# Fitting a nanobody to a barstar-domain protein

The target is a protein from Actinomycetes containing a barstar domain, named for the inhibitor of the ribonuclease barnase.

Target sequence: MGTFQATGEGALVRGMKWRPVSGAIAEAAREPYLLRERDRDRYEKALNGAGFTVRHVDVSGLWSEREASLAVARALGFPDFYHGGWDGFFDLLVSEFQERPDRIAVCLTGADELAQRDLRLFVRTSWQLQGATETIASEGEGAWQLEFLYWGQDWRSLE

The binder is a 120-residue nanobody, with both chains numbered sequentially rather than by an antibody scheme.

Starting nanobody: QVQLQESGGGLVQPGGSLRLSCAASGSLSSYNIMGWYRQTPGNQRELVATIYNEFLKNYADSLKGRFTISRENAENTVYLQMNSLKPEDTAIYYCKYIQFGSSGHDIDYWGQGTQVTVSS

Predicted structure:
Amino acid sequence: MGTFQATGEGALVRGMKWRPVSGAIAEAAREPYLLRERDRDRYEKALNGAGFTVRHVDVSGLWSEREASLAVARALGFPDFYHGGWDGFFDLLVSEFQERPDRIAVCLTGADELAQRDLRLFVRTSWQLQGATETIASEGEGAWQLEFLYWGQDWRSLE
Amino acid sequence: QVQLQESGGGLVQPGGSLRLSCAASGSLSSYNIMGWYRQTPGNQRELVATIYNEFLKNYADSLKGRFTISRENAENTVYLQMNSLKPEDTAIYYCKYIQFGSSGHDIDYWGQGTQVTVSS
């Protein structure tokens, strides 16, 4: 599996450029972006200032991949007939952005609770969402952007 | 396609300590979870600890505080520091590597196990 990283060269559509999250949030250096809840208001303001539309989804109560894909899809405005599942998520992802091209940052709140409860589900979800980021960057040729940020109280493990 | 090399097991007296290590090699992915499981005769393998990156750690509740998992990402090596060992910790300890594939299917890799025996 390869990781695609947009270069930030000029967008093919109306001059828009891919914008690294680290340009708005210096602490977001490497994906997955694991960020502290106490900084969220400040970081969301920075994302808005960098031109990101911010969307929210609470993942603290999720127990399955179906629930995770559905929660994110609803934050992205997927049609009502979608009922979850990553295969269907990717089948619809590009067409949803084609209808409304945008630069979106999805903030997953309670992500530390999910990781503590089910680390396998958390890592697999973040892997799938990284794939979504790469898909949108590639299909939009830098004019579309979809980023995921993971908010938690304390990401560092206590011994 | 992933190979795991465990070491550090052995015989130790109650109250003693051991440090297990597990080095992963082969076709490794940056999206992985490594960890330790243990098994006694007649029972299923049970979770000891897992780790993602250097700091997202989960422990079996009964072992937290006595056992510490850590990871050296540059060499894809995980360690299990086991302190205050008790006879009930006697088991075969297995390293596990979970690889998340591009098709969305996880692949679980297991080491061959290392024996830990806690006995006077």

The site centers on a helical stretch of the target from A115 to W127, which mixes hydrophobic residues (L119, F122, V123, W127) with arginines (R120, R124). Nearby lie strand residue L34 and loop residues including P32, W155 and R156.

Every structure and every verdict on binding here comes from computation, not measurement. Each mutant carries one replacement and is compared with the working design, the best one found up to that point.

## 1. What happens with valine at position 55?

The first replacement is F to V at position 55, in the binder's CDR2. F55 rests against the target's L34, W155 and R156, and its backbone hydrogen-bonds to that of S157.

The mutant is a better predicted binder and becomes the working design. V55 makes no consistent contact, while the binder's Y59 now meets the target's E159. These contacts don't explain the gain, though a smaller side chain may let the loop settle more comfortably.

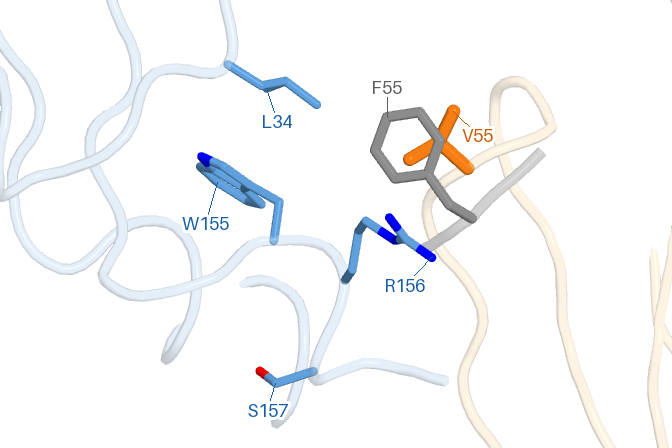
F to V at position 55 near the target's L34, W155, R156 and S157, with the old side chain gray, the new one orange and target residues blue. Each close-up shows one of several predicted models, with close polar atoms joined by dashes; only those that persist from model to model count as bonds in the text.

## 2. How does tyrosine fare at position 106?

In CDR3 comes D to Y at position 106. The aspartate forms salt bridges with the target's R120 and R124.

Predicted affinity is far lower, so D106 stays. The model cannot place this mutant on the target with confidence, leaving no new contacts to interpret. Swapping a compact negative group for a bulky neutral ring probably costs the charge pairing with the arginines.

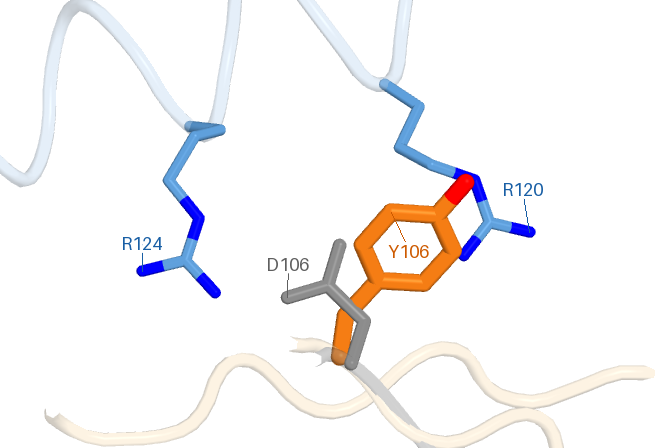
D to Y at position 106, overlaid on the earlier design's pose beside the target's R120 and R124.

## 3. What about glutamate in the same place?

D to E at position 106 keeps the charge that pairs with the target's R120 and R124, on a side chain one carbon longer.

Predicted affinity is about the same, and the working design keeps its aspartate. E106 bridges the same arginines, which likely explains the tie. Elsewhere, the binder's Y31 loses a hydrogen bond to the target's Q130, and its Y59 leaves E159, at no evident net cost.

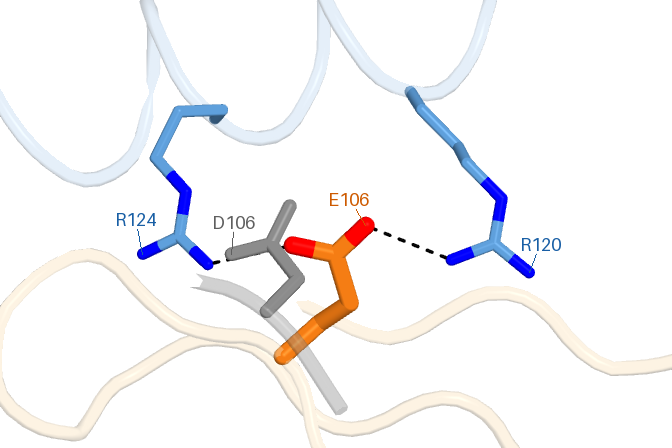
D to E at position 106, with the target's R120 and R124.

## 4. What does a larger ring do at position 52?

Back in CDR2, the replacement is Y to W at position 52. The tyrosine lies against L119 and V123 on the target's helix.

The two designs perform about equally in silico, and Y52 stays. Tryptophan keeps those neighbors and reaches the target's P32, but the binder's L56 and Y59 lose touch with L158 and E159, respectively. Either ring seems able to cover this hydrophobic patch.

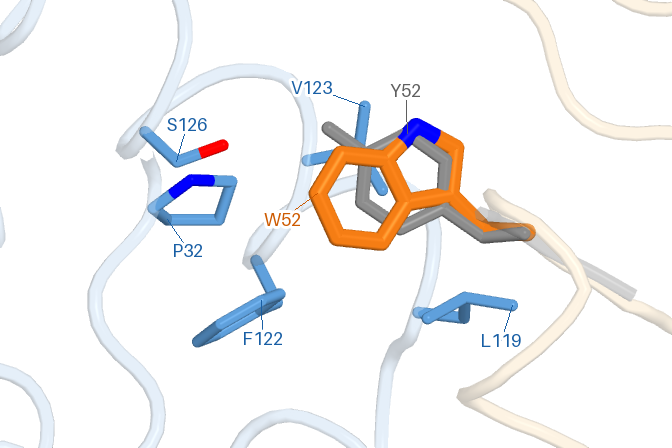
Y to W at position 52, among the target's P32, L119, F122, V123 and S126.

## 5. What if position 101 gains a side chain?

Next is G to L at position 101, in CDR3. The glycine's backbone makes a hydrogen bond to the target's R124.

This mutant is expected to be a stronger binder, and it takes over as the working design. L101 keeps the bond without adding a steady contact, while the binder's Y31 and Y59 lose contact with Q130 and E159, respectively. The contacts offer no clear reason. Leucine allows fewer backbone shapes than glycine, so it may steady the loop.

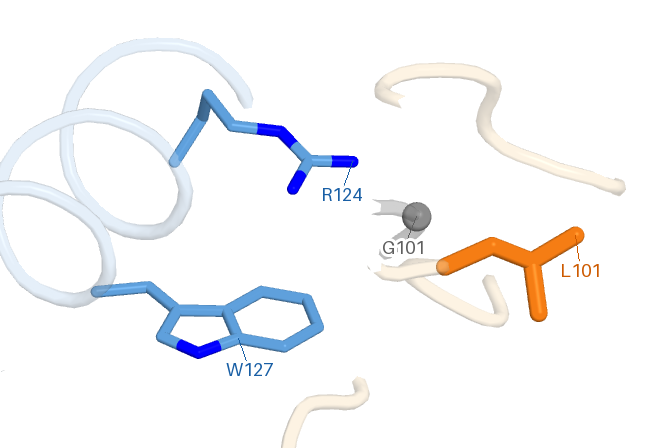
G to L at position 101, near the target's R124 and W127.

## 6. How does glutamate at 106 fare alongside L101?

D to E at position 106 returns, now in a loop carrying L101. The aspartate still pairs with the target's R120 and R124.

This time the mutant is a far poorer predicted binder, and it is dropped. E106 keeps the salt bridges and leans against R124, but the surroundings shift. The binder's I33 and I98 come away from R120 and its F100 from W127, while its Y31 picks up P32, S126 and Q130.

Perhaps the loop with L101 can no longer absorb the extra length. A replacement that is neutral in one background can be costly in another.

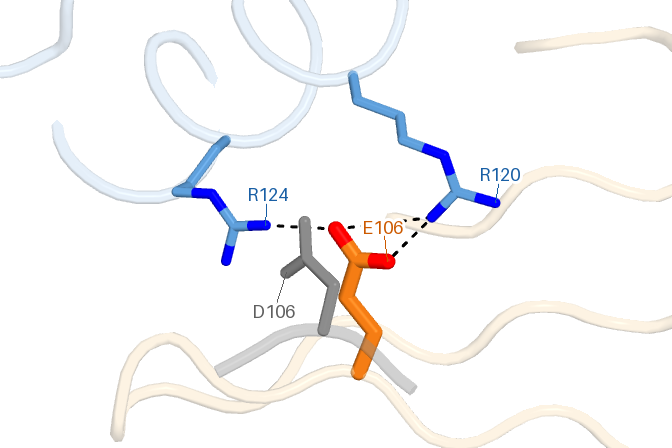
D to E at position 106 in the L101 background, with the target's R120 and R124.

## 7. What does a negative charge do at position 31?

In CDR1, the replacement is Y to D at position 31. The tyrosine sits against the target's W127 and hydrogen-bonds to Q130.

The mutant underperforms in silico and is set aside. D31 only grazes W127, and the bond to Q130 is gone. A short, charged side chain prefers water, which probably makes it a poor partner for the tryptophan's broad ring.

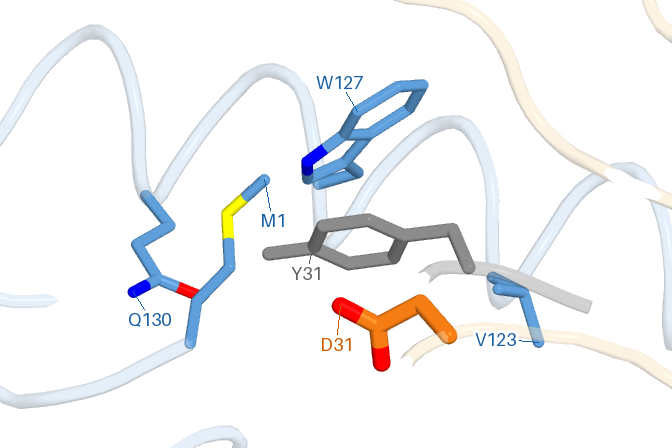
Y to D at position 31, with the target's M1, V123, W127 and Q130.

## 8. How does an aromatic ring fare at position 33?

Also in CDR1 is I to Y at position 33. The isoleucine nestles against the target's L119, R120 and V123.

By the model, this mutant is less likely to bind, so I33 remains. Tyrosine holds on to L119 alone. The binder's Y52 trades L119 for P32, its F100 leaves R120, and its S102 leaves W127. New contacts from the binder's K57 to L158 and E159 don't make up the difference. The ring seems too large here, disturbing its neighbors' fit along the helix.

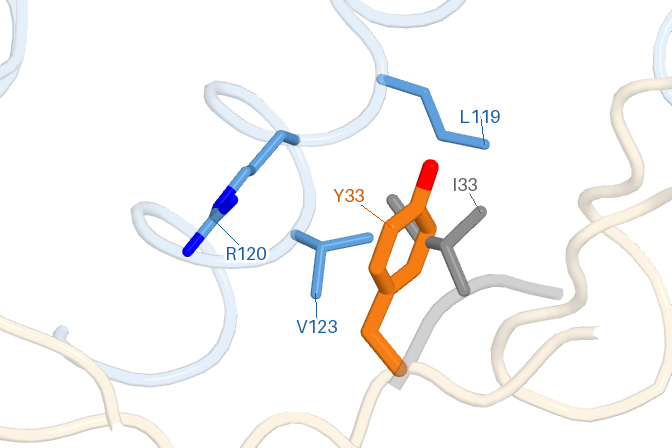
I to Y at position 33, facing the target's L119, R120 and V123.

## 9. What about tryptophan at position 101?

Here the replacement is L to W at position 101, where the binder's backbone hydrogen-bonds to the target's R124.

Predicted affinity is lower, and leucine stays. W101 preserves the bond, and the binder's K57 gains a salt bridge to the target's E159, so the contacts don't account for the decline. Glycine, leucine and tryptophan all make the same backbone bond, suggesting that their differences lie in the loop's shape or mobility.

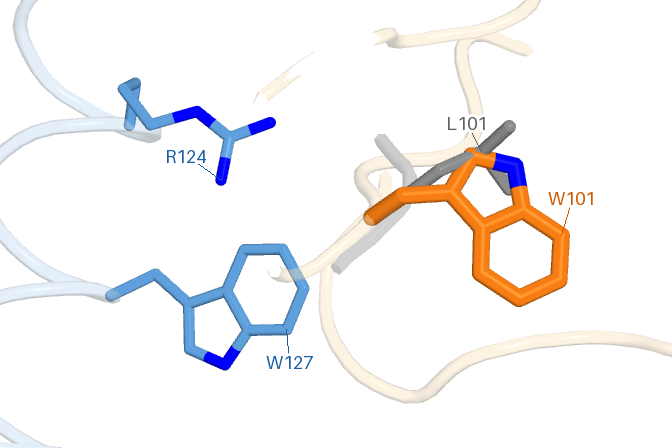
L to W at position 101, near the target's R124 and W127.

## 10. What does tyrosine do at position 108?

Near the end of CDR3 comes D to Y at position 108. D108 forms a salt bridge with the target's R120, which also sits close to the binder's positively charged K96.

The mutant is expected to be a much weaker binder and goes no further. Y108 hardly reaches R120, and the binder's I98 and K96 both lose their proximity to it. The aspartate probably holds the arginine in place and offsets the nearby lysine's charge, jobs a neutral ring does poorly.

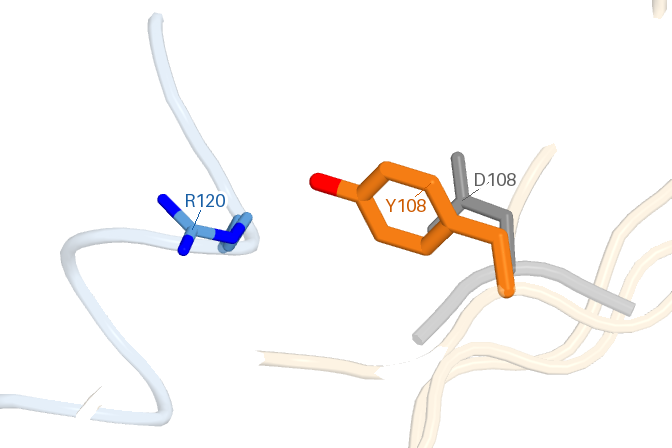
D to Y at position 108, with the target's R120.

## 11. What happens with an acid at position 100?

The next replacement is F to D at position 100, in CDR3. The phenylalanine spreads across the target's R120, V123, R124 and W127.

In silico, the mutant underperforms by a wide margin, and F100 stays. D100 still touches V123 and R124, and it gains a salt bridge to R124 and a hydrogen bond to that residue's backbone. However, it gives up R120 and W127, and the binder's L101 loses its own bond to R124. Charge pairing apparently cannot replace broad hydrophobic cover here, even beside arginines.

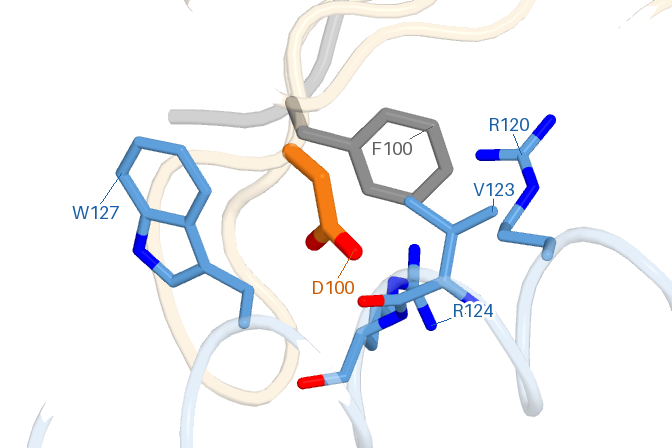
F to D at position 100, against the target's R120, V123, R124 and W127.

## 12. Does the side chain at position 59 matter?

In CDR2, the replacement is Y to L at position 59. In the working design, this tyrosine has no lasting contact with the target.

The mutant is about as likely to bind, by the model, and Y59 is retained. Leucine makes no lasting contact either, so this position probably contributes little to the interface.

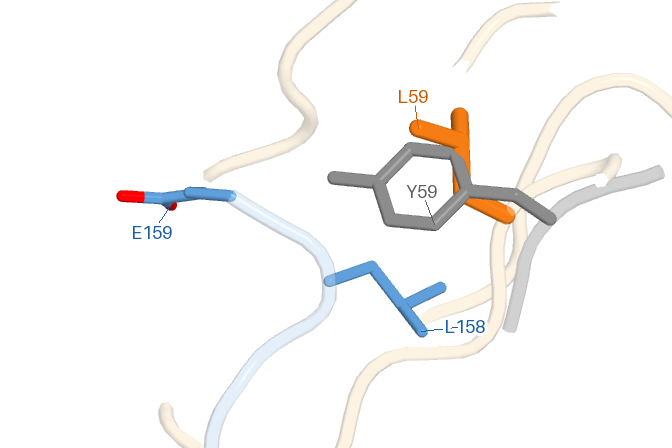
Y to L at position 59, with the target's L158 and E159.

## 13. How does valine fare at position 31?

Y to V at position 31 revisits the tyrosine that lies against the target's W127 and hydrogen-bonds to Q130.

The mutant outperforms the working design in silico and replaces it. V31 keeps the W127 contact without the hydrogen bond, while the binder's I33 loses contact with R120 and its S102 with W127. The contacts alone don't explain the gain. Taken with the aspartate result, it suggests that a compact nonpolar group suits W127 and that the Q130 bond is dispensable.

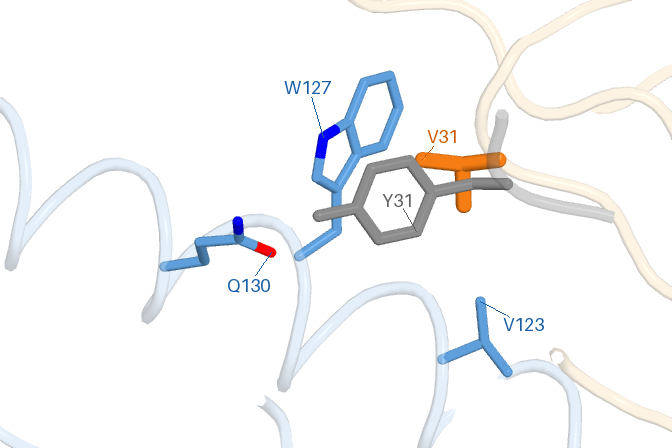
Y to V at position 31, with the target's V123, W127 and Q130.

## 14. What does moving a branch do at position 56?

L to I at position 56 changes the shape of a CDR2 side chain but not its size. The leucine sits among the target's L34, F122, W155 and L158.

Predicted affinity is higher, and I56 joins the working design. It keeps L34, F122 and W155 and lets go of L158. With no new contact to credit, one possibility is that isoleucine, branching closer to the backbone, fits this hydrophobic pocket more neatly.

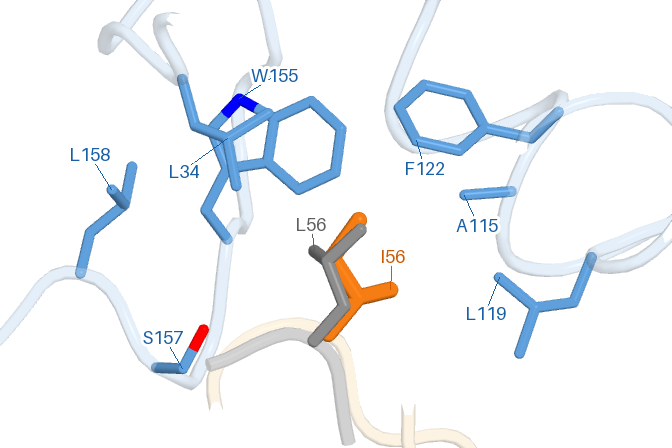
L to I at position 56, among the target's L34, F122, W155, L158 and their neighbors.

## 15. How does tryptophan fare in that pocket?

I to W at position 56 enlarges the side chain that touches the target's L34, F122 and W155.

The result is a much poorer predicted binder, so isoleucine stays. W56 keeps W155 but leaves L34 and F122 for D112, A115, Q116 and L119. The binder's N58 loses its hydrogen bonds to the backbone of A115 and Q116, along with its close fit against Q116, though the binder's K57 gains a salt bridge to E159. The ring is probably too big for the pocket and displaces N58 as it swings out.

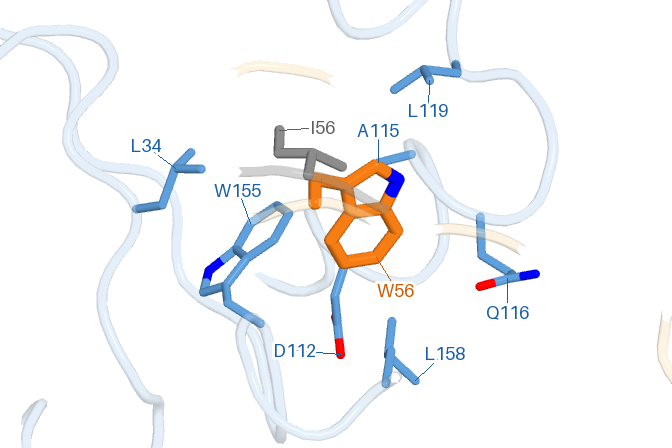
I to W at position 56, with the target's L34, D112, A115, Q116, L119, W155 and L158.

## 16. What about leucine at position 100?

F to L at position 100 puts a smaller hydrophobic group where the ring covers the target's R120, V123, R124 and W127.

This mutant is expected to be a weaker binder, and F100 is kept. Leucine retains V123, R124 and W127 but misses R120. The penalty is milder than with aspartate, suggesting that both nonpolar character and the ring's reach matter.

## The resulting design

The best design overall combines Y to V at position 31, F to V at position 55, L to I at position 56 and G to L at position 101. It is a far better predicted binder than the start, with a confidently modelled interface.

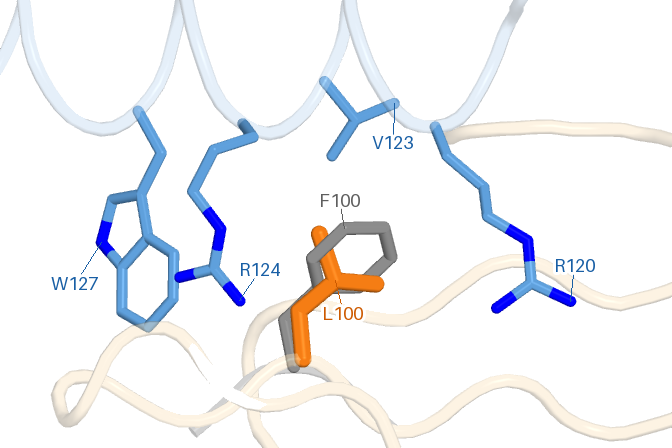
F to L at position 100, against the target's R120, V123, R124 and W127.

Final nanobody: QVQLQESGGGLVQPGGSLRLSCAASGSLSSVNIMGWYRQTPGNQRELVATIYNEVIKNYADSLKGRFTISRENAENTVYLQMNSLKPEDTAIYYCKYIQFLSSGHDIDYWGQGTQVTVSS

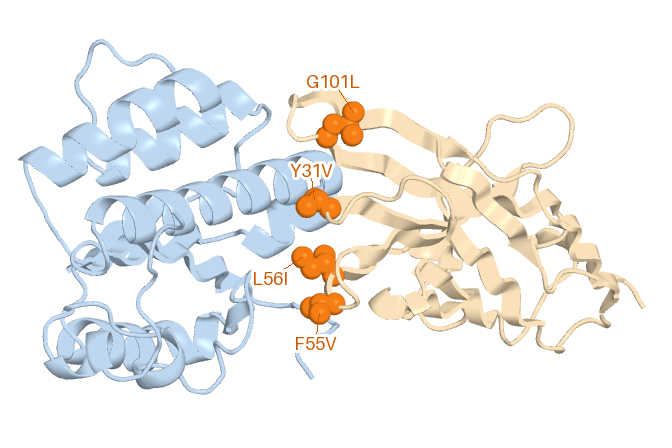
The final complex, with the target pale blue, the binder pale orange and side chains that differ from the start as orange spheres.

## What this target wants from a binder

The predictions favor short acids facing the target's arginines: the binder's D106 pairs with R120 and R124, and its D108 with R120. Beside them, an aromatic residue at binder position 100 covers the helix from R120 to W127, with I98 also resting against R120.

The hydrophobic surfaces favor modest, well-fitted side chains. The binder's V31 meets W127, its I33 meets L119, R120 and V123, and its I56 sits among L34, F122 and W155. Either tyrosine or tryptophan serves at position 52, and the binder's N58 bonds to the target's backbone at A115 and Q116. Valine at 55 and leucine at 101 are favored for less obvious reasons, while position 59 seems to matter little.

The predictions argue against large rings at binder positions 33, 56 and 101, acids at 31 and 100, and trading either CDR3 aspartate at 106 or 108 for tyrosine. Once L101 is present, they also disfavor lengthening D106 to glutamate, even though its salt bridges survive.